# Side-chain changes in a nanobody against Trypanosoma dynein light chain roadblock

The starting design is a 122-residue nanobody that sits on the Trypanosoma roadblock dynein light chain using both its framework and its CDR loops. All structures and outcomes here are predictions from modelled interfaces, not measurements. Numbering is sequential along each chain and follows no antibody scheme.

Target: MTSERVESVLELITYTKGVAGAVVCNRNGEPIRDSFQDLDRNRAVAYSNMAADLARDAALLFSADESLDAVRVRSLNNEIIIKCHEEFLLVVIQELTK

Starting design: QVQLQESGGGLVQAGDSLRLSCTTSGSIFSNARIGWFRQAPGEEREFGASITSGDSTRYADSVKGRFTISRDNAKNTVYLQMNSLKAEDTAVYYCAAHVRKSAGSLSAYTYWGQGTQVTVSS

Predicted complex (target, then binder):
Amino acid sequence: MTSERVESVLELITYTKGVAGAVVCNRNGEPIRDSFQDLDRNRAVAYSNMAADLARDAALLFSADESLDAVRVRSLNNEIIIKCHEEFLLVVIQELTK
Amino acid sequence: QVQLQESGGGLVQAGDSLRLSCTTSGSIFSNARIGWFRQAPGEEREFGASITSGDSTRYADSVKGRFTISRDNAKNTVYLQMNSLKAEDTAVYYCAAHVRKSAGSLSAYTYWGQGTQVTVSS
């Protein structure tokens, strides 16, 4: 995913109804790009760290020849989606409005 | 009730400049990440530029160097200065605002304007 495509994807996702924000990070949990406001920078770090831990642990549920595609964590009113793509994770935080 | 109001669209010639405005209420403006998006007929909506409440900016590569996003806190307005316009910049331009529902919330409000037409003839 090119740098241009990452920024455009993050902006488009963020302006989708219900989305609170998004972050792209590496597999070590280091954030690369996010769509949080300046005052919320700590959230990008926290979500990136947690997403990396969750993806690593969730991958252990599957055989070594099957790559983890995504992790979905749902609470009563919110969902956090961690999409695995090569060396990167895309983390999307959204409100459930069903 | 209209939460965002775009203005400044119109018909111009290639090479011309045009400034779009997006005016909001003070409560939306002070807490919002505000962006400009565009959509040409038959195409998907495309990101153009965005600015945070702290003046941090982003641009799509297709407009970098030609477009400048800025904010005027006194007028609750975000501007998109478009220079060196090209025919491919022809589109409906939308402003959008992304506003956290509260500090510490995982939820946000998203508002979209109705759009303003920009047509660049050559």
């Amino acid at each position: 995913m090119t740098s241009e495509r990452v920024e455009s994807v993050l902006e488009l996702i963020t302006y989708t109804k219900g989305v609170a924000g998004a972050v792209v990070c590496n597999r070590n949990g280091e954030p690369i790009r996010d769509s949080f406001q300046d005052l919320d920078r700590n959230r990008a770090v926290a979500y990136s760290n947690m997403a990396a831990d969750l993806a690593r642990d969730a991958a252990l549920l599957f055989s070594a020849d099957e790559s983890l595609d995504a992790v979905r964590v749902r609470s009563l009113n919110n969902e956090i989606i961690i999409k695995c793509h090569e060396e990167f994770l895309l983390v999307v935080i959204q409100e459930l409005t069903k | 009730q209209v939460q965002l109001q775009e203005s400044g669209g119109g018909l111009v010639q290639a090479g011309d400049s045009l400034r779009l405005s997006c005016t909001t209420s003070g409560s939306i403006f002070s807490n919002a990440r505000i962006g400009w998006f565009r959509q040409a007929p038959g195409e998907e909506r495309e990101f153009g530029a965005s600015i945070t409440s702290g003046d941090s900016t982003r641009y799509a590569d297709s407009v970098k160097g030609r477009f400048t996003i800025s904010r005027d806190n006194a007028k609750n307005t975000v501007y998109l200065q478009m220079n060196s316009l090209k025919a491919e910049d022809t589109a409906v331009y939308y402003c959008a605002a992304h506003v956290r529902k509260s500090a510490g919330s995982l939820s946000a409000y998203t508002y979209w304007g109705q759009g303003t037409q920009v047509t660049v003839s050559s």

The binder's framework residues Phe37 and Phe47 lie against a target helix carrying Ser8, Glu11 and Leu12, and its Arg33, Ser50 and Arg58 make polar contacts with Glu11. The target's Tyr15, just past the helix, nestles among the binder's Arg33, Phe37, Ala96, His98, Thr110 and Trp112. CDR2 reaches the target's Asp38, and CDR3 extends to its Arg43, Tyr47 and Glu95.

## G35S, A97M and S105G

Gly35 in CDR1 and Ala97 in CDR3 only graze the target's Tyr15, while the backbone of Ser105 in CDR3 hydrogen-bonds to the target's Arg43. The predicted effect is negative, so the starting design remains the working design. The variant has no reliable pose; crowding near Tyr15 or a looser CDR3 could be responsible.

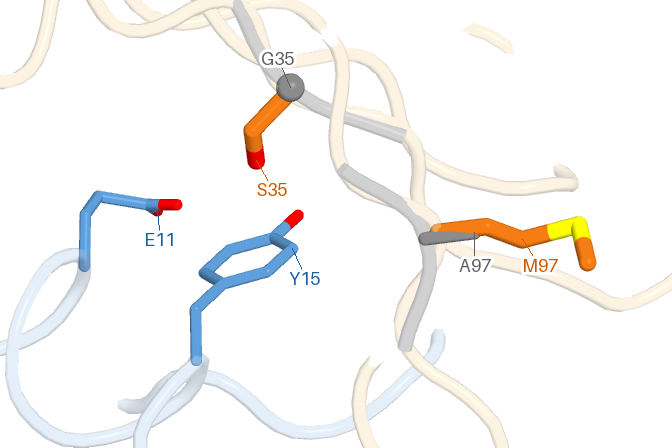
G35S and A97M, laid onto the earlier pose near Glu11 and Tyr15, with old side chains gray, new ones orange and target residues blue. The close-ups each come from a single predicted structure, whose polar contacts are dashed; the text follows the consensus of the predictions, so the two can differ.

## G54S and S105F

Gly54 in CDR2 brushes the target's Asp38, and Ser105 has its backbone bond to Arg43. This variant is more likely to bind, by the model, and becomes the working design. Ser54 offers a hydroxyl to the Asp38 carboxylate, and Phe105 packs against the target's Tyr47. Either contact could explain the gain.

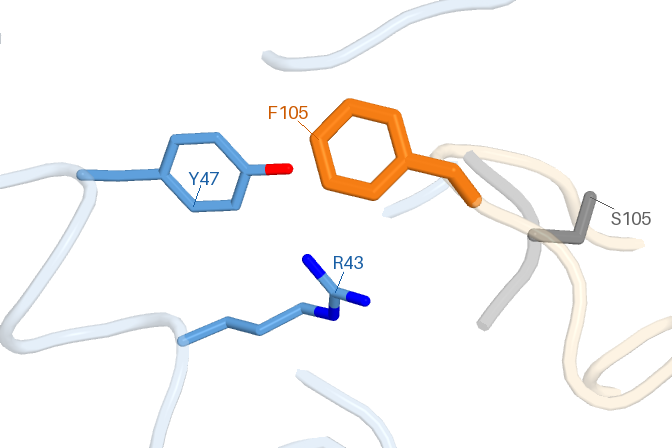
S105F beside the target's Arg43 and Tyr47.

## R58Y and Y109T

Arg58 in CDR2 forms a salt bridge with the target's Glu11 and bonds to its Asp34 backbone, but lies near its positive Arg41. Tyr109 in CDR3 has no lasting contact. The pair is predicted to be beneficial and is kept. Tyr58 rests against the target's Arg33, while Thr109 remains free. An uncharged ring may suit this arginine-flanked site, although Thr109 could also help indirectly.

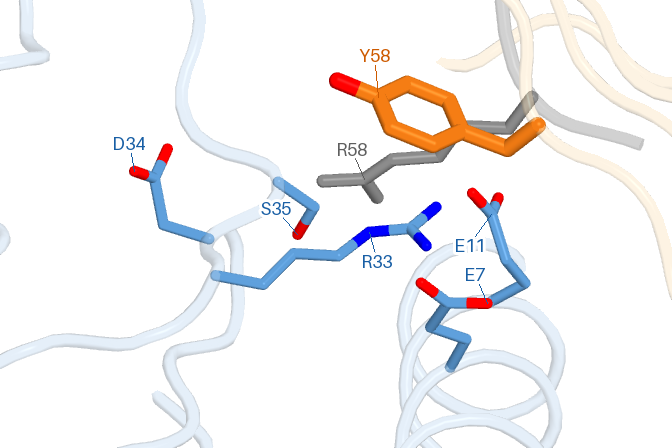
R58Y among the target's Glu7, Glu11, Arg33 and Asp34.

## L106E, A108H and T110A

In CDR3, Leu106 packs on the target's Tyr47 and Ile93, Ala108 skims Val19 and Ala20, and Thr110 touches Tyr15. The predicted effect is positive, and all three are carried forward. His108 covers Val19 and Ala20 and forms a backbone-to-backbone hydrogen bond with the target's Gly18. Ala110 fits against Tyr15 and Thr16, whereas Glu106 hardly reaches Glu95. A closer fit along this target loop may outweigh the lost leucine contacts.

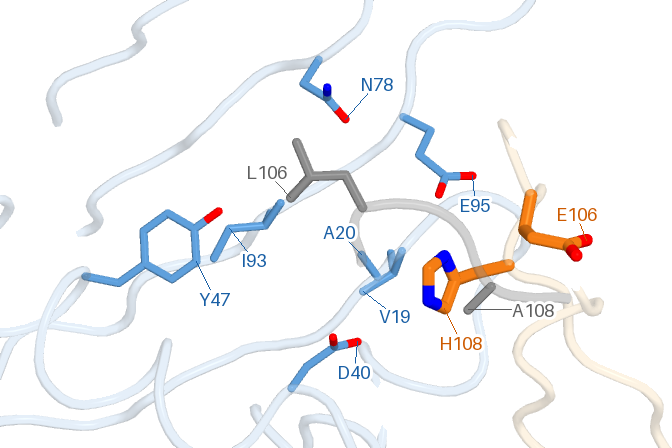
A108H and L106E with the target's Val19, Ala20, Tyr47, Ile93 and Glu95.

## I34V, G35S and S54P

Ile34 in CDR1 grazes the target's Tyr15, the Gly35 backbone bonds to it, and Ser54 bonds to Asp38. The model finds this variant much less likely to bind, and it is dropped. Val34 still only grazes Tyr15, and Ser35 gains hydrogen bonds to Glu11 and Tyr15. Pro54 cannot donate a hydrogen bond, and the binder's Ser53 also loses its bond to Asp38. Disruption of CDR2 or crowding at position 35 may outweigh the new bonds.

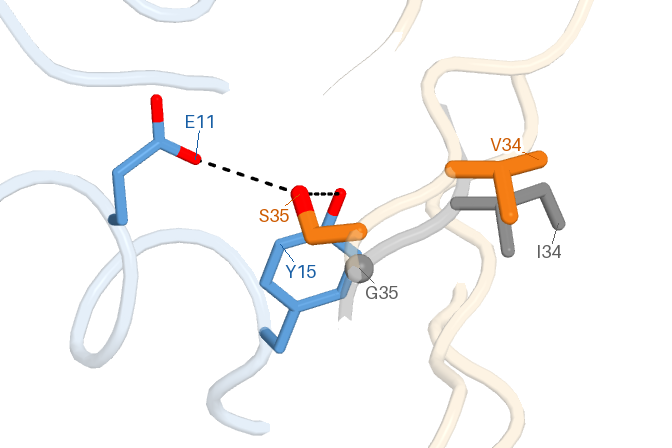
G35S and I34V near the target's Glu11 and Tyr15.

## G35V and A96L

Gly35 bonds through its backbone to the target's Tyr15, and Ala96, at the base of CDR3, packs on the same residue. These changes are predicted to be strongly deleterious and are discarded. No dependable pose emerges, plausibly because the larger side chains take up space that Tyr15 needs.

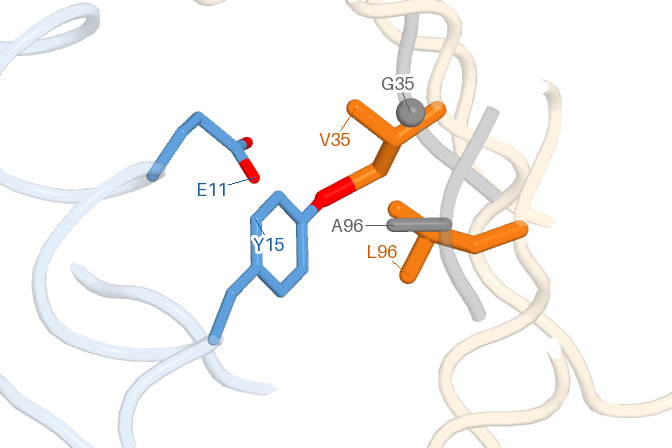
G35V and A96L near the target's Glu11 and Tyr15.

## H98N and T109S

His98 in CDR3 packs on the target's Thr14, Tyr15 and Gln37 and hydrogen-bonds to Gln37 and the Val19 backbone. Thr109 skims Lys17 and Gly18. The predicted effect is strongly negative, so neither change stays. Asn98 holds only Thr14 and Tyr15, Ser109 has no stable contact, and His108 loses its Gly18 bond. The smaller amide probably cannot span the site as the imidazole does.

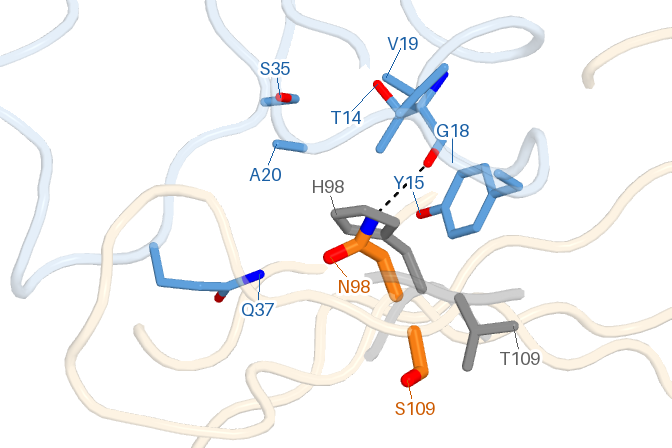
H98N and T109S with the target's Thr14, Tyr15, Gly18, Val19 and Gln37.

## S53F and S107D

Ser53 in CDR2 hydrogen-bonds to the target's Asp38, and Ser107 in CDR3 lightly touches its Glu95. The pair is predicted to be neutral and is not adopted. Phe53 trades the bond for packing, Asp107 puts a negative charge beside Glu95, and the binder's Arg100 loses a salt bridge to Asp40. These sites may be tolerant, or the effects may cancel.

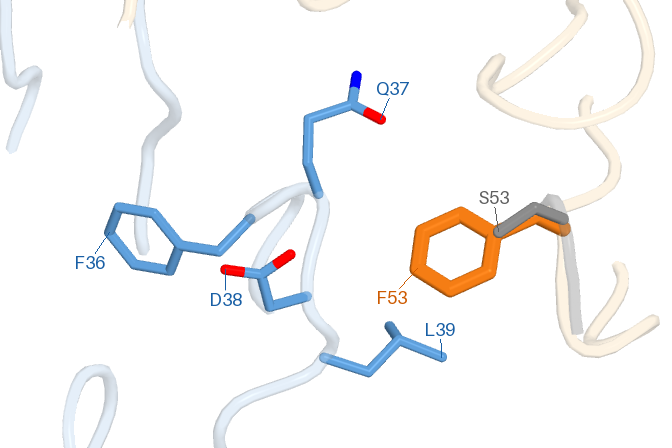
S53F beside the target's Gln37, Asp38 and Leu39.

## R33S, S54W and S107G

The binder's Arg33 in CDR1 forms a salt bridge with the target's Glu11 and packs on Tyr15 and Ser35. Ser54 bonds to Asp38, and Ser107 grazes Glu95. By the model, the variant is far less likely to bind, and it is set aside. Ser33 scarcely reaches the target, Trp54 leans on Leu39, and Gly107 still grazes Glu95. The binder's Ser50 also releases Glu11, so leaving that carboxylate without these partners is a likely cost.

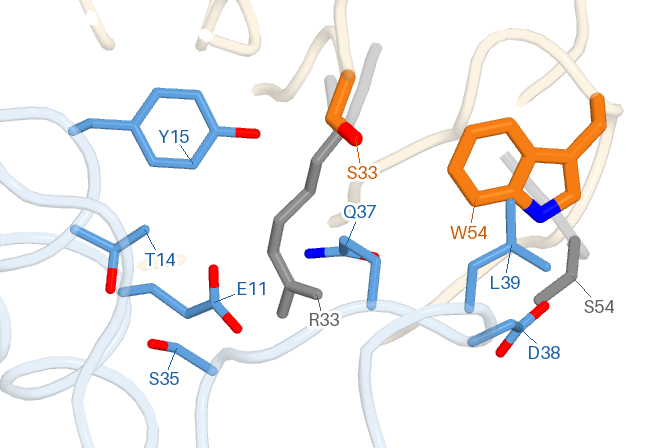
R33S and S54W with the target's Glu11, Tyr15, Asp38 and Leu39.

## Y58R and H108A

Tyr58 rests on the target's Arg33, while His108 covers Val19 and Ala20 and bonds to Gly18. The predicted effect is negative, and the working design stands. Arg58 regains the Glu11 salt bridge along with its proximity to Arg41. Ala108 keeps the backbone bond but loses the packing, which suggests that ring contacts at one or both positions matter.

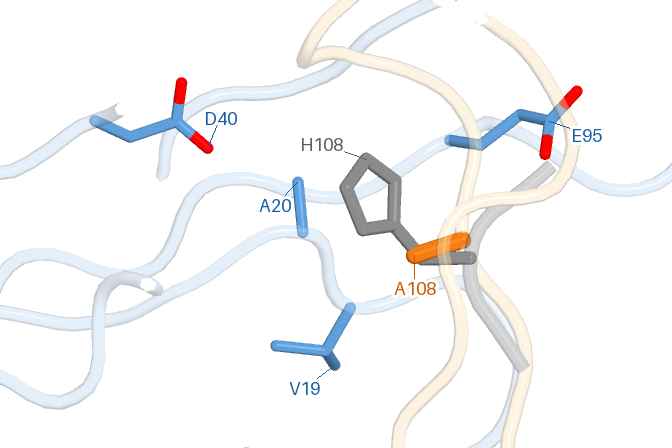
H108A near the target's Val19 and Ala20.

## N31R and S107P

Asn31 in CDR1 and Ser107 make only glancing contact with the target's Gln37 and Glu95, respectively. The changes are predicted to be deleterious and are not retained. Both new residues remain peripheral, yet Ser53 and Ser54 lose their Asp38 bonds and His108 slips off Val19. Proline may reshape CDR3, but the local contacts do not explain the result.

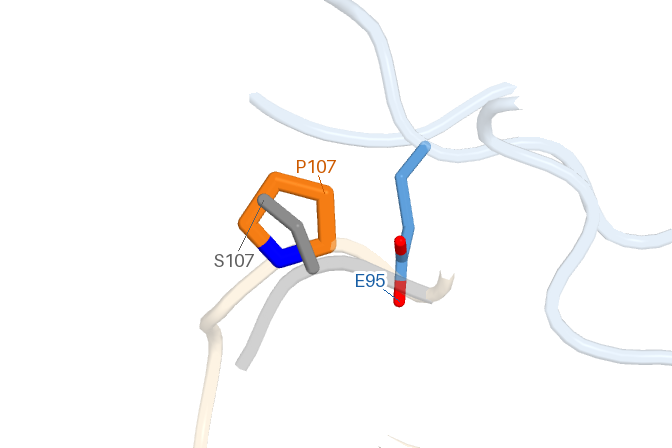
S107P beside the target's Glu95.

## I34L and F105S

Ile34 grazes the target's Tyr15, and Phe105 by now has no persistent contact. The variant is more likely to bind, by the model, and replaces the working design. The backbone bond to Tyr15 moves from Gly35 to Leu34, and Ser107 bonds to Glu95, although Ser53 and Ser54 release Asp38. Ser105 stays clear of the target. A subtle repositioning of the loops may account for the gain.

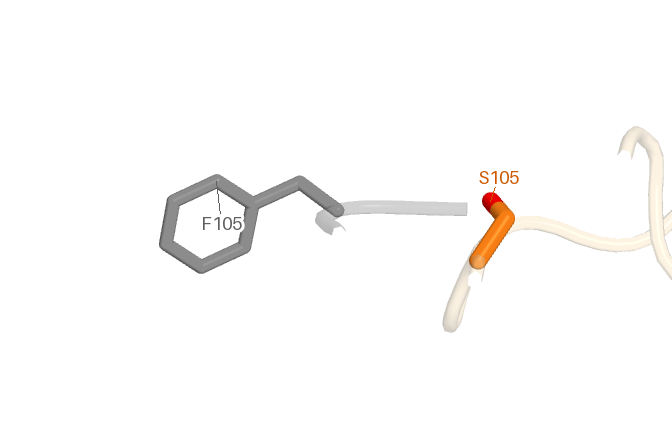
F105S, with the old binder laid onto the new pose and no target residue close enough to draw.

## L34V and H108F

The Leu34 backbone bonds to the target's Tyr15, and His108 contacts Gly18, Val19 and Ala20. The predicted effect is negligible, so the working design is unchanged. The Tyr15 bond returns to Gly35, while Phe108 keeps the Gly18 bond and packs on Ala20 and Gln37. Another flat ring appears able to stand in for histidine.

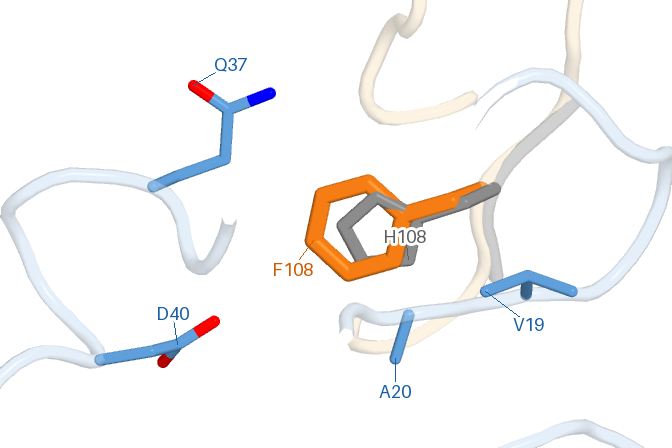
H108F with the target's Val19, Ala20 and Gln37.

## Y58R and H108A with Leu34 and Ser105

Tyr58 again lies on the target's Arg33, and His108 on its Gly18–Ala20 stretch. In this background the pair is predicted to be strongly deleterious and is rejected. Arg58 forms salt bridges with Glu7 and Glu11, but Ala108 loses both the packing and the Gly18 bond, and Leu34 loses its Tyr15 bond. The added charge pairs apparently cannot compensate.

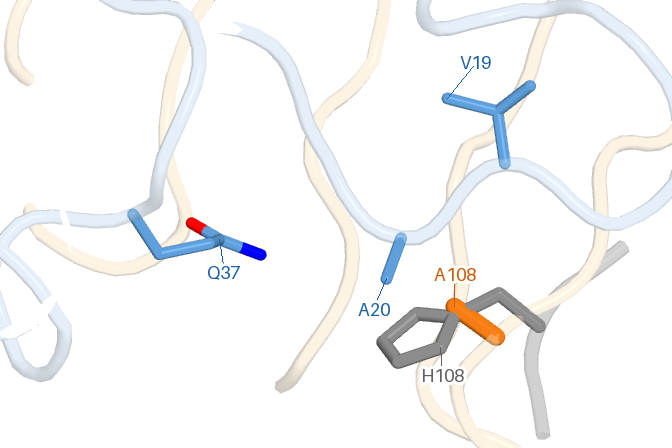
H108A near the target's Val19, Ala20 and Gln37.

## Y58E and A110G

Tyr58 packs on the target's Arg33, and Ala110 on its Tyr15 and Thr16. The model rates this variant much less likely to bind, and it is not kept. Glu58 forms a salt bridge with that arginine, but Gly110 barely meets the target and His108 loses Val19. Removing the methyl group may loosen CDR3, and glutamate may be a poor substitute for the ring.

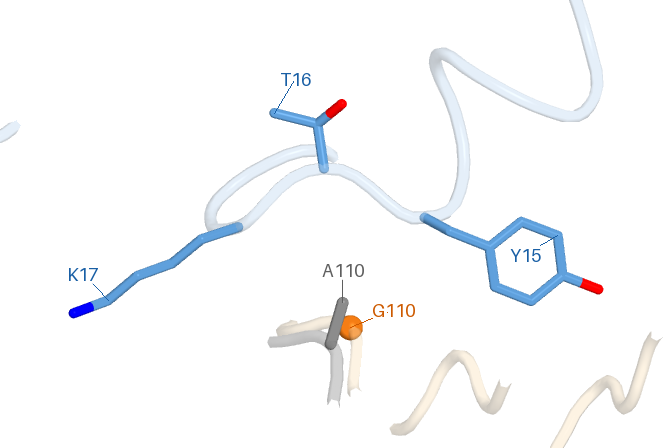
A110G beside the target's Tyr15, Thr16 and Lys17.

## Y58V and S107L

Tyr58 lies against the target's Arg33, and Ser107 hydrogen-bonds to its Glu95. The predicted effect is strongly negative, and the working design is retained. With no trustworthy pose, the cause is uncertain, but valine lacks tyrosine's reach and leucine cannot replace the hydroxyl's bond.

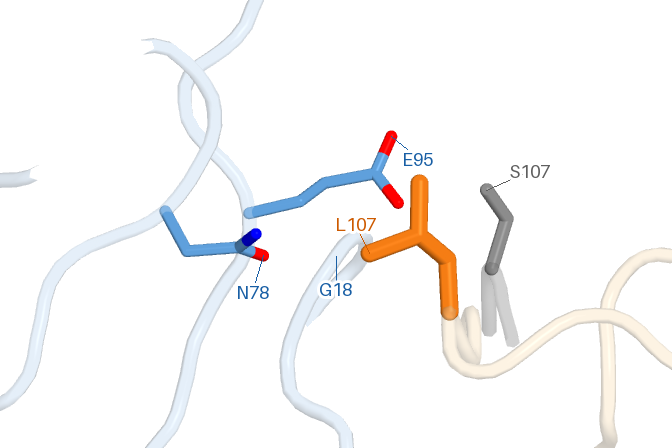
S107L, laid onto the earlier pose near the target's Gly18, Asn78 and Glu95.

## The final design and the target's preferences

The best design carries I34L, G54S, R58Y, L106E, A108H, Y109T and T110A, with position 105 back to serine. It has a confidently modelled interface and is predicted to be far more likely to bind than the starting design.

Final design: QVQLQESGGGLVQAGDSLRLSCTTSGSIFSNARLGWFRQAPGEEREFGASITSSDSTYYADSVKGRFTISRDNAKNTVYLQMNSLKAEDTAVYYCAAHVRKSAGSESHTAYWGQGTQVTVSS

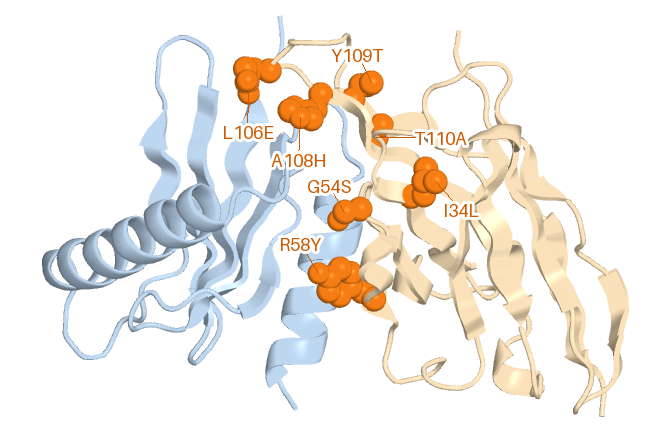
The final complex, with the target pale blue, the binder pale orange and side chains that differ from the start as orange spheres.

Because the changes came in groups, preferences at single positions are inferences. The predictions favor enclosing the target's Tyr15 with the binder's aromatic Phe37, His98 and Trp112, with small residues at Gly35, Ala96 and Ala110. They favor pairing the target's Glu11 with the binder's Arg33 and Ser50, and covering its helix with Phe37 and Phe47. Further out, they favor tyrosine at 58 against the target's Arg33, His98 reaching Gln37, histidine or phenylalanine at 108 over Ala20, and Ser107 beside Glu95.

The predictions argue against enlarging positions 35 and 96, shrinking 33, 98 or 108, placing glycine at 110, or putting proline at 54 or 107. They also disfavor trading the Tyr58 ring for a charge: every such variant gains a salt bridge there and is still less likely to bind, by the model.